# Tuning a nanobody against bacterial ribosomal protein bL21

The surface this nanobody covers on bL21, a protein of the bacterial large ribosomal subunit, is a patch of beta strands edged by loops. Exposed valines lie among polar side chains, several glutamates and an arginine.

Target sequence: MYAVIKTGGKQYVVEPGQVLKVEKLNLPEGSSVEFEALMVRDDNGVKVGEEAKGVKVKATVVRHGKGKKIIVFKYKAKKHYQRKYGHRQHFTELQINEIVS

Starting nanobody: EVQLVESGGGLVKPGGSLRLSCAASGFTFSDYWMAWFRQAPGKEREFVSAILTNGNTFYADSVKGRFTISRDNAKNSLYLQMNSLRAEDTAVYYCAARYSDSDTGRYAYWGQGTLVTVSS

A model of the two together, with the target as the first chain:
């Protein structure tokens, strides 16, 4: 069984019991959060739209952090130079408690 | 080989208490998030509580204030103190372990479960 949720402008496939990294949420550790399911799949098939309406994904905020450092290049062709700098994406880890329909 | 063995389940009256234990072996216990999950008949498995490697604890809303998770790294053991038990707490309780820096988001190791029944 799994669902699709949307948060921080991104969609995520989630399963009950999973720990999920999402775009940072401005919520304290220990907070409860609920998401509306965009889609749900179980042994009976796939539910979308109105069929998925009312299905909730319950989660707990367990940790905030920074992702791995990535290298970002900026290039200006007219000046024939490039710049290199590190960047880290801020994330929130969610413990998926359950999918409730 | 990894083993997680739960114990301490049983029959208890509403309002009663139980203490669950989970004995771990076959991995470096202190490097793992430890958690309790439960599964009631006909329902999906649900998260109950976790304790991270830094000692931070988290609880599902349904158990906050009634259940207390703890770990003893010297004994490779995880515990769940369950107070003020209710009929809806009836389930098989599972011990689970996840490497603290896992990329998969899954708990890699699971016990066989211990049954808790809350009934008059």
């Amino acid at each position: 069984m799994y669902a699709v949720i949307k948060t921080g402008g991104k969609q995520y496939v989630v399963e009950p019991g999973q720990v999920l990294k999402v775009e940072k949420l401005n919520l304290p550790e220990g907070s409860s959060v609920e998401f509306e399911a965009l889609m749900v799949r179980d042994d009976n098939g796939v539910k979308v739209g109105e069929e998925a309406k009312g299905v909730k994904v319950k989660a707990t905020v367990v940790r905030h952090g920074k992702g791995k450092k990535i290298i970002v290049f900026k290039y200006k062709a007219k000046k024939h130079y490039q710049r290199k700098y590190g960047h880290r994406q801020h994330f929130t880890e969610l413990q998926i408690n359950e999918i409730v329909s | 080989e990894v083993q997680l063995v739960e114990s301490g389940g049983g029959l208890v009256k509403p309002g009663g208490s139980l203490r669950l234990s989970c004995a771990a072996s076959g991995f470096t216990f202190s490097d793992y998030w430890m958690a309790w999950f439960r599964q009631a008949p006909g329902k999906e498995r649900e998260f109950v509580s976790a304790i991270l490697t830094n000692g931070n604890t988290f609880y599902a809303d349904s158990v906050k204030g009634r259940f207390t998770i703890s770990r003893d790294n010297a004994k490779n053991s995880l515990y769940l103190q369950m107070n003020s038990l209710r009929a809806e707490d009836t389930a098989v309780y599972y011990c689970a372990a996840r490497y603290s820096d896992s990329d998969t988001g899954r708990y890699a190791y699971w016990g066989q479960g211990t049954l808790v029944t809350v009934s008059s």

All structures and binding outcomes here are computer predictions, not measurements. Numbering runs sequentially along each chain rather than by an antibody scheme.

At the start, all three binding loops (CDRs) meet the target, as do framework residues such as Phe47. Each round mutates the running best, initially this starting design.

## Round 1: W33Y and G105K

As far as predicted binding goes, W33Y with G105K is severely detrimental. Trp33 in CDR1 had rested against target Val19, Val62 and Arg63, while Gly105 in CDR3 shared a backbone hydrogen bond with Val19. The variant cannot be placed reliably, and either mutation could be responsible. Both are dropped.

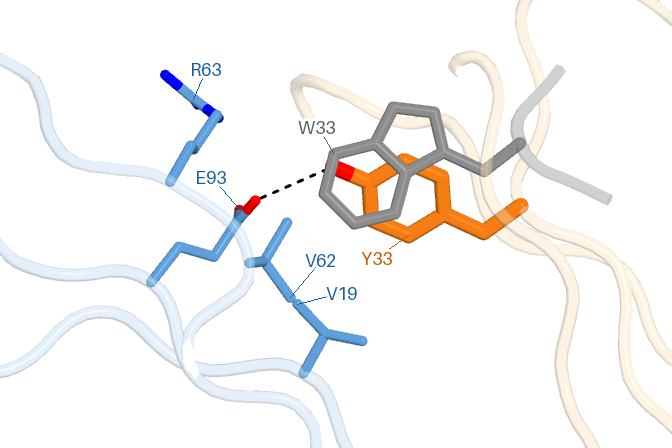
W33Y beside target Val19, Val62, Arg63 and Glu93, with the old side chain gray, the new one orange and target residues blue. Throughout, dashed lines are the polar contacts of just the one model drawn; a bond that most other predictions lack is treated as absent in the text.

## Round 2: S100D

Predicted affinity increases following S100D. Ser100 in CDR3 only grazed target Arg63, whereas aspartate forms a salt bridge and a backbone hydrogen bond with it. That charge pairing probably outweighs the lost packing between binder Tyr107 and target Val19. S100D is carried forward.

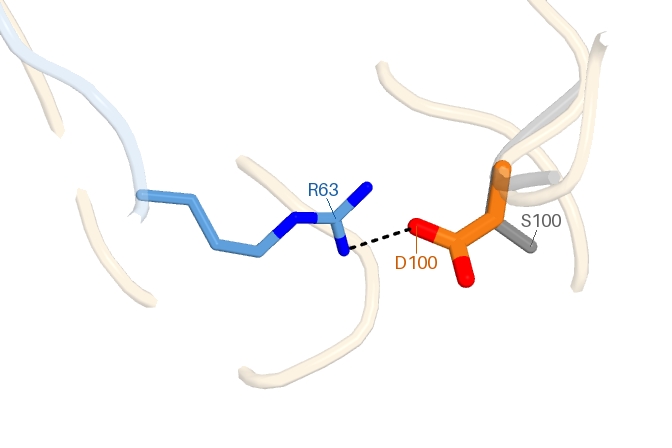
S100D beside target Arg63.

## Round 3: W33R and F58Y

The binder is modified through W33R and F58Y, and its computed affinity rises. Arg33 trades tryptophan's broad packing for a salt bridge with target Glu93, despite lying near the positive Arg63. In CDR2, Tyr58 keeps target Thr60 and Val62, leaves Glu29 and Gly30, and adds packing and a hydrogen bond with Gln95. Binder Leu52 also settles against target Val62.

Either new polar pairing could explain the gain. Both mutations join the running best.

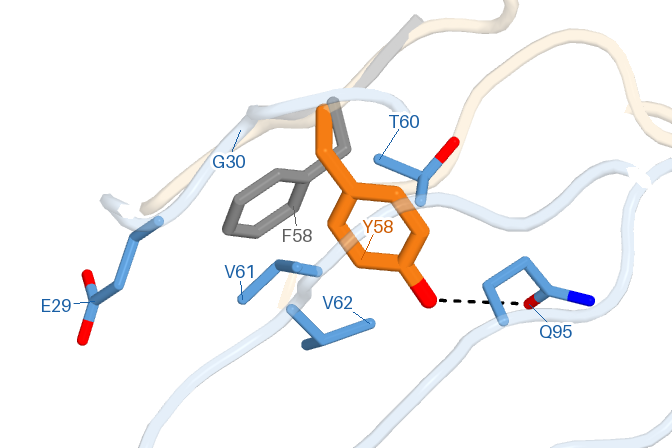
F58Y among target Glu29, Gly30, Thr60, Val62 and Gln95.

## Round 4: Y59F and D100G

The Y59F, D100G variant's engagement with the target is expected to fade sharply. In the running best, CDR2's Tyr59 only skims target Thr60, and Asp100 is now modelled just brushing Arg63. Such light contacts hardly explain why no convincing complex emerges, though glycine may make CDR3 too flexible. Neither mutation is kept.

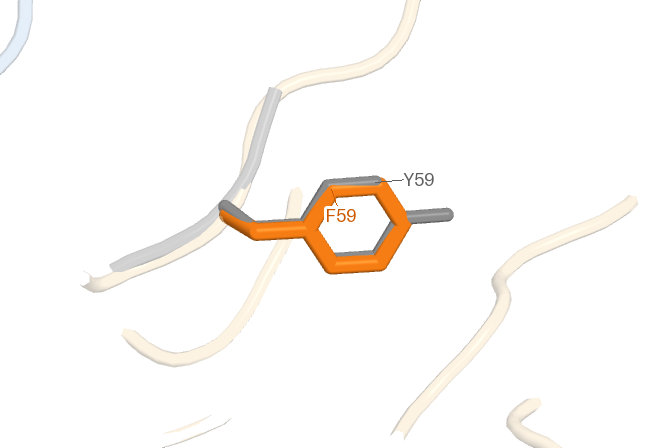
Y59F, with the variant laid onto the earlier design's pose.

## Round 5: R33E and Y59F

If we introduce R33E and Y59F, we see far looser predicted binding, with no dependable docking arrangement. Glutamate puts a negative charge where binder Arg33 paired with target Glu93, so repulsion is a plausible cause, although Y59F is not ruled out. The running best stands.

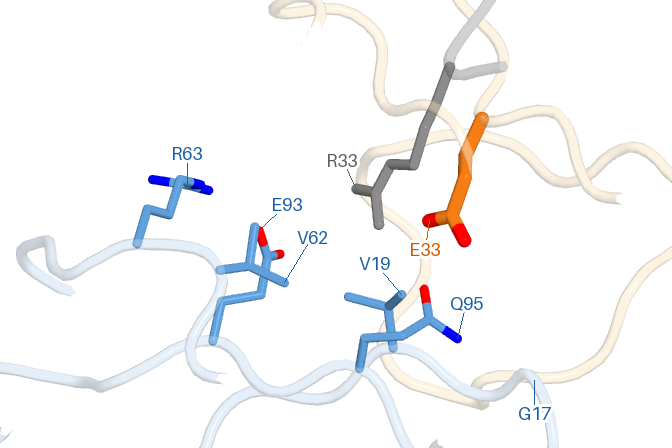
R33E with target Val19, Val62, Arg63, Glu93 and Gln95.

## Round 6: T57S, Y58F and T104S

Together, T57S, Y58F and T104S appear inconsequential for modelled binding. Binder position 57 has no lasting contact either way, and position 104 loses a faint touch on target Gln18. Phe58 retains target Thr60 and Val62 but gives up Gln95, suggesting that the tyrosine's hydrogen bond is dispensable. None is adopted.

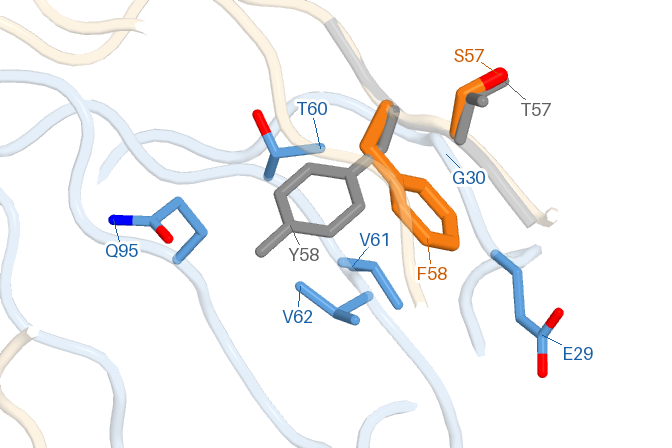
Y58F and T57S with target Glu29, Gly30, Thr60, Val62 and Gln95.

## Round 7: G105S and Y107E

For predicted binding, G105S with Y107E is highly detrimental, and the pair is discarded. Binder Gly105 had bonded to the backbone of target Val19, and Tyr107 lay lightly against Gly17, Val19 and Gln95. The variant has no trustworthy placement. Serine may strain the loop, or glutamate may suit that uncharged patch poorly.

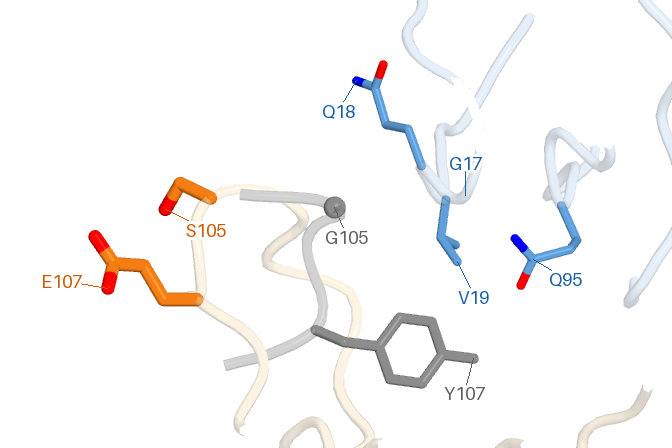
G105S and Y107E laid onto the earlier design's pose, with target Gly17, Gln18, Val19 and Gln95.

## Round 8: R98N

Relative to the running best, computed affinity decreases steeply following R98N. Arg98 in CDR3 leaned on target Val19, while the shorter, polar asparagine holds no stable contact. The nanobody shifts, breaking Arg33's salt bridge with target Glu93 and bringing framework Glu44 against target Asp42 and Asp43. Packing at position 98 may therefore help seat the binder. Arg98 stays.

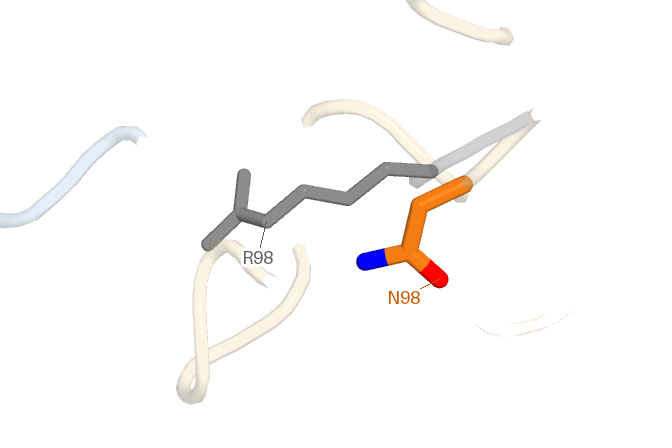
R98N, with the old binder laid onto the new pose.

## Round 9: R33Y, Y58F and R106L

With R33Y, Y58F and R106L, the binder's predicted affinity falls a long way, and its position becomes uncertain. The mutations remove two salt bridges, from binder Arg33 to target Glu93 and from CDR3's Arg106 to target Glu15. Since Y58F was tolerated in round 6, the arginine replacements are the likelier cause. All three are dropped.

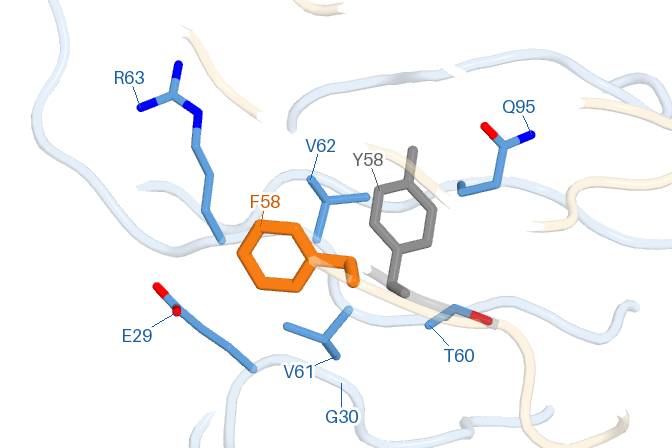
Y58F with target Glu29, Thr60, Val62, Arg63 and Gln95.

## Round 10: R106H

The R106H variant's engagement is predicted to remain steady. Histidine gives up the salt bridge with target Glu15 and rests against Gln18, while framework Asp61 gains packing on target Ser32. That salt bridge seems replaceable, but the running best is unchanged.

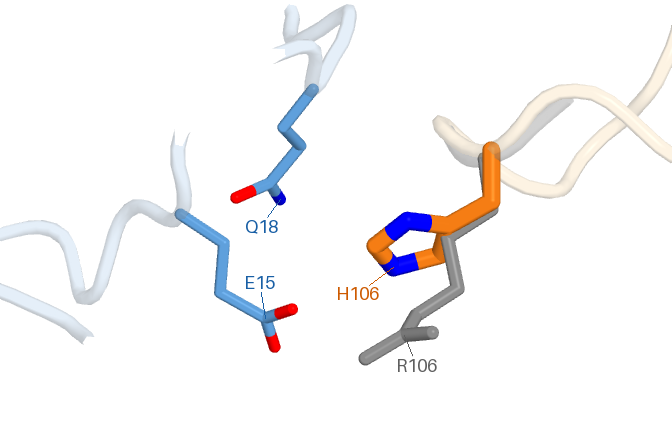
R106H beside target Glu15 and Gln18.

## Round 11: T104S

If we introduce T104S alone, we see steady binding in the model. Removing a methyl group from this CDR3 residue costs only a glancing contact with target Gln18, consistent with round 6. Thr104 is retained.

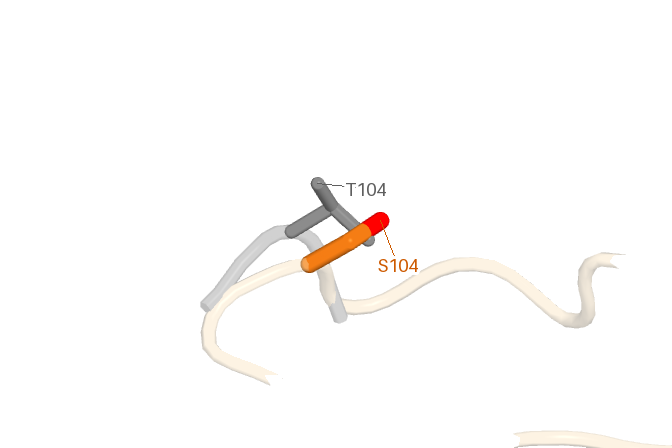
Close-up of T104S on the binder.

## Round 12: Y58D, Y59F and G105Y

Y58D, Y59F and G105Y appear very detrimental to predicted binding, leaving no credible bound structure. Aspartate replaces the ring that covered target Thr60, Val62 and Gln95 with a small charged group, and tyrosine adds bulk where the binder's backbone meets target Val19. Either could be disruptive, and the set is rejected.

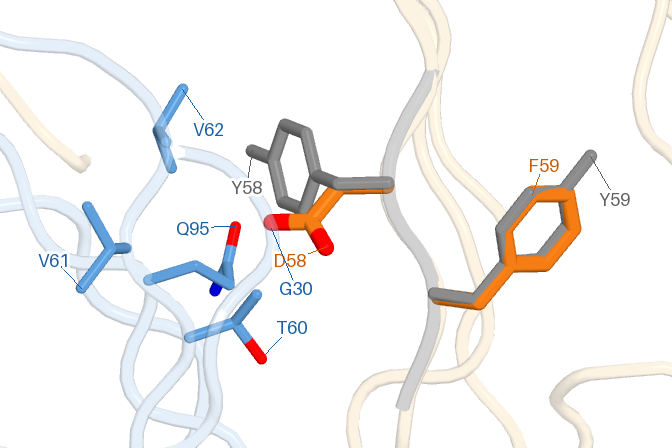
Y58D and Y59F laid onto the earlier design's pose, with target Gly30, Thr60, Val62 and Gln95.

## Round 13: R33Y and R106L

As far as computed binding goes, R33Y with R106L is strongly detrimental. The nanobody again finds no reliable seat, so the loss in round 9 does not require Y58F. Because round 10 tolerated losing the bridge to target Glu15, suspicion falls on the one to Glu93, though leucine at binder position 106 could do its own harm. Neither is kept.

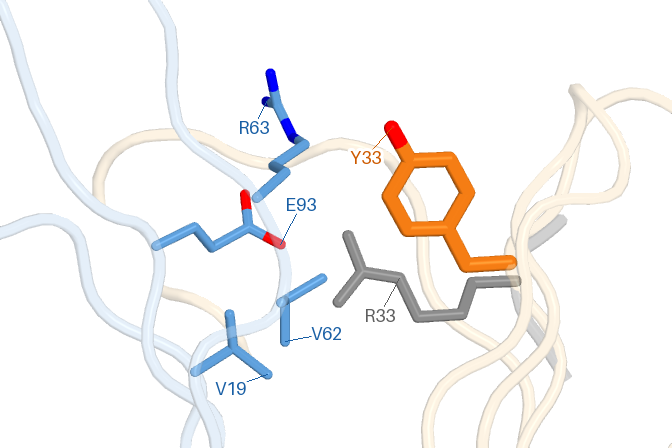
R33Y beside target Val19, Val62, Arg63 and Glu93.

## Round 14: N56K, R98L and R106H

Following N56K, R98L and R106H, predicted affinity increases over the running best. Asn56 in CDR2 had no regular partner, but the longer, positive lysine reaches target Glu29 to form a salt bridge. Leu98 preserves the packing on target Val19, suggesting that this position needs hydrocarbon surface more than charge. His106 lies against target Glu15 and Gln18, and binder Arg33 gains contact with Val19.

R106H alone was neutral, which points toward the other mutations or the combination. All three are carried forward.

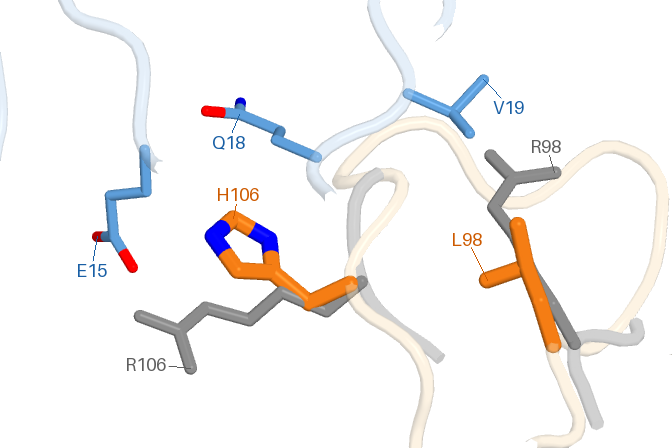
R106H and R98L with target Glu15, Gln18 and Val19.

## Round 15: Y59F

With Y59F as its only change, the binder's modelled affinity holds steady. Either ring merely skims target Thr60, and framework Glu46 picks up contact with target Glu98. This suggests that the accompanying mutations drove the losses in rounds 4, 5 and 12. Tyr59 stays.

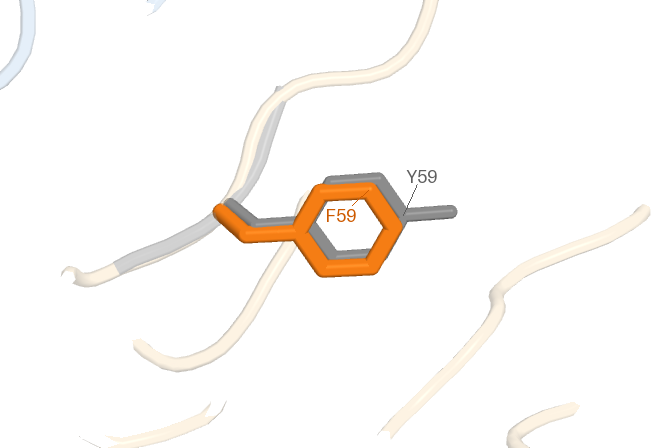
Close-up of Y59F on the binder.

## Round 16: L52F and G105Y

The L52F, G105Y variant's engagement is predicted to fade greatly. Phe52 in CDR2 touches target Val62 as well as Arg63, and Tyr105 keeps the backbone bond to target Val19 while adding Gln18 and Leu20. However, binder Arg33 loses Val19, and Tyr58 swaps target Gln95 for Glu29, Gly30 and the Val62 backbone.

The larger rings may unsettle the surrounding fit, but the contacts do not clearly explain so large a drop. Both are discarded.

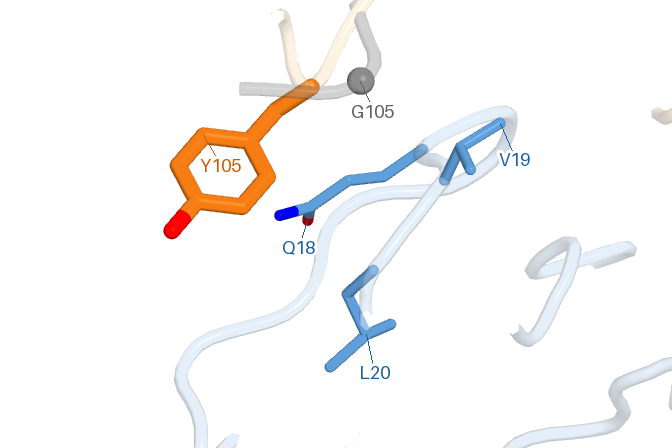
G105Y beside target Gln18, Val19 and Leu20.

## Round 17: R33W, Y58F and D103E

If we introduce R33W, Y58F and D103E, we see much looser computed binding and no well-defined complex. Binder Asp103 had no persistent contact, while the other mutations remove bonds to target Glu93 and Gln95. Trp33 and Phe58 were workable at the start, so context may matter: binder Arg98 then paired with Glu93, which Leu98 cannot do. The running best stands.

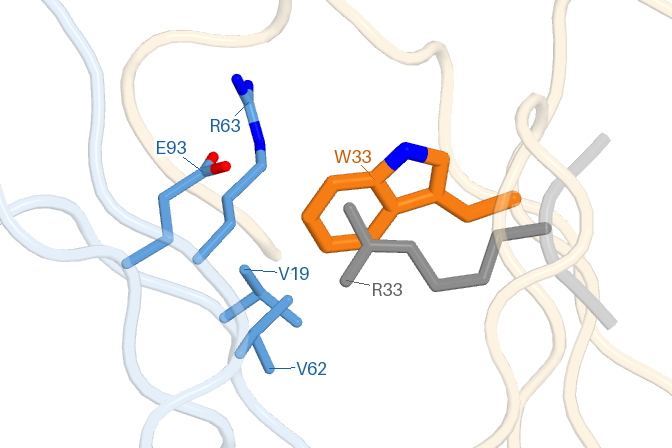
R33W beside target Val19, Val62, Arg63 and Glu93.

## What this target wants from a binder

The best design comes from round 14 and carries W33R, N56K, F58Y, R98L, S100D and R106H. It is predicted to bind far better than the start, with a confidently modelled interface.

Final nanobody: EVQLVESGGGLVKPGGSLRLSCAASGFTFSDYRMAWFRQAPGKEREFVSAILTNGKTYYADSVKGRFTISRDNAKNSLYLQMNSLRAEDTAVYYCAALYDDSDTGHYAYWGQGTLVTVSS

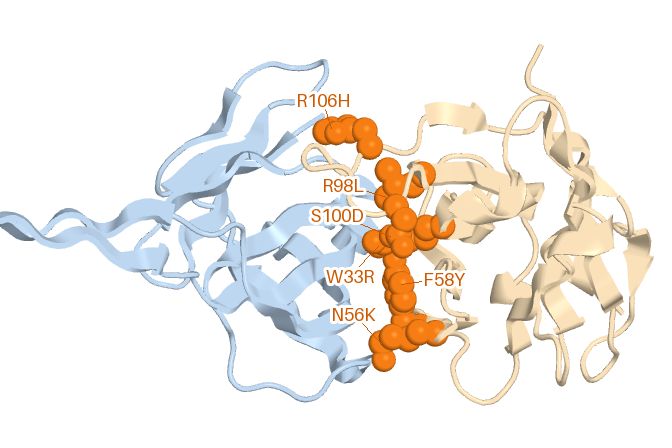
The final complex, with the target pale blue, the binder pale orange and side chains that differ from the start as orange spheres.

The predictions favor matching the target's charges locally: binder Arg33 with Glu93, Lys56 with Glu29, and Asp100 with Arg63. Of these, only Asp100 was introduced on its own.

They also favor covering the valines, with a leucine or arginine at binder position 98 on target Val19 and an aromatic ring at 58 over Thr60 and Val62. Backbone hydrogen bonds join binder Gly105 to target Val19 and framework Phe47 to target Asn97. Binder position 106 accepts arginine or histidine, and 57, 59 and 104 tolerate conservative swaps.

The predictions argue against asparagine at 98. From combined mutations only, they also disfavor leaving target Glu93 without a positive partner, placing acids at binder positions 33, 58 or 107, putting glycine at 100, and replacing Gly105, even when the replacement adds contacts.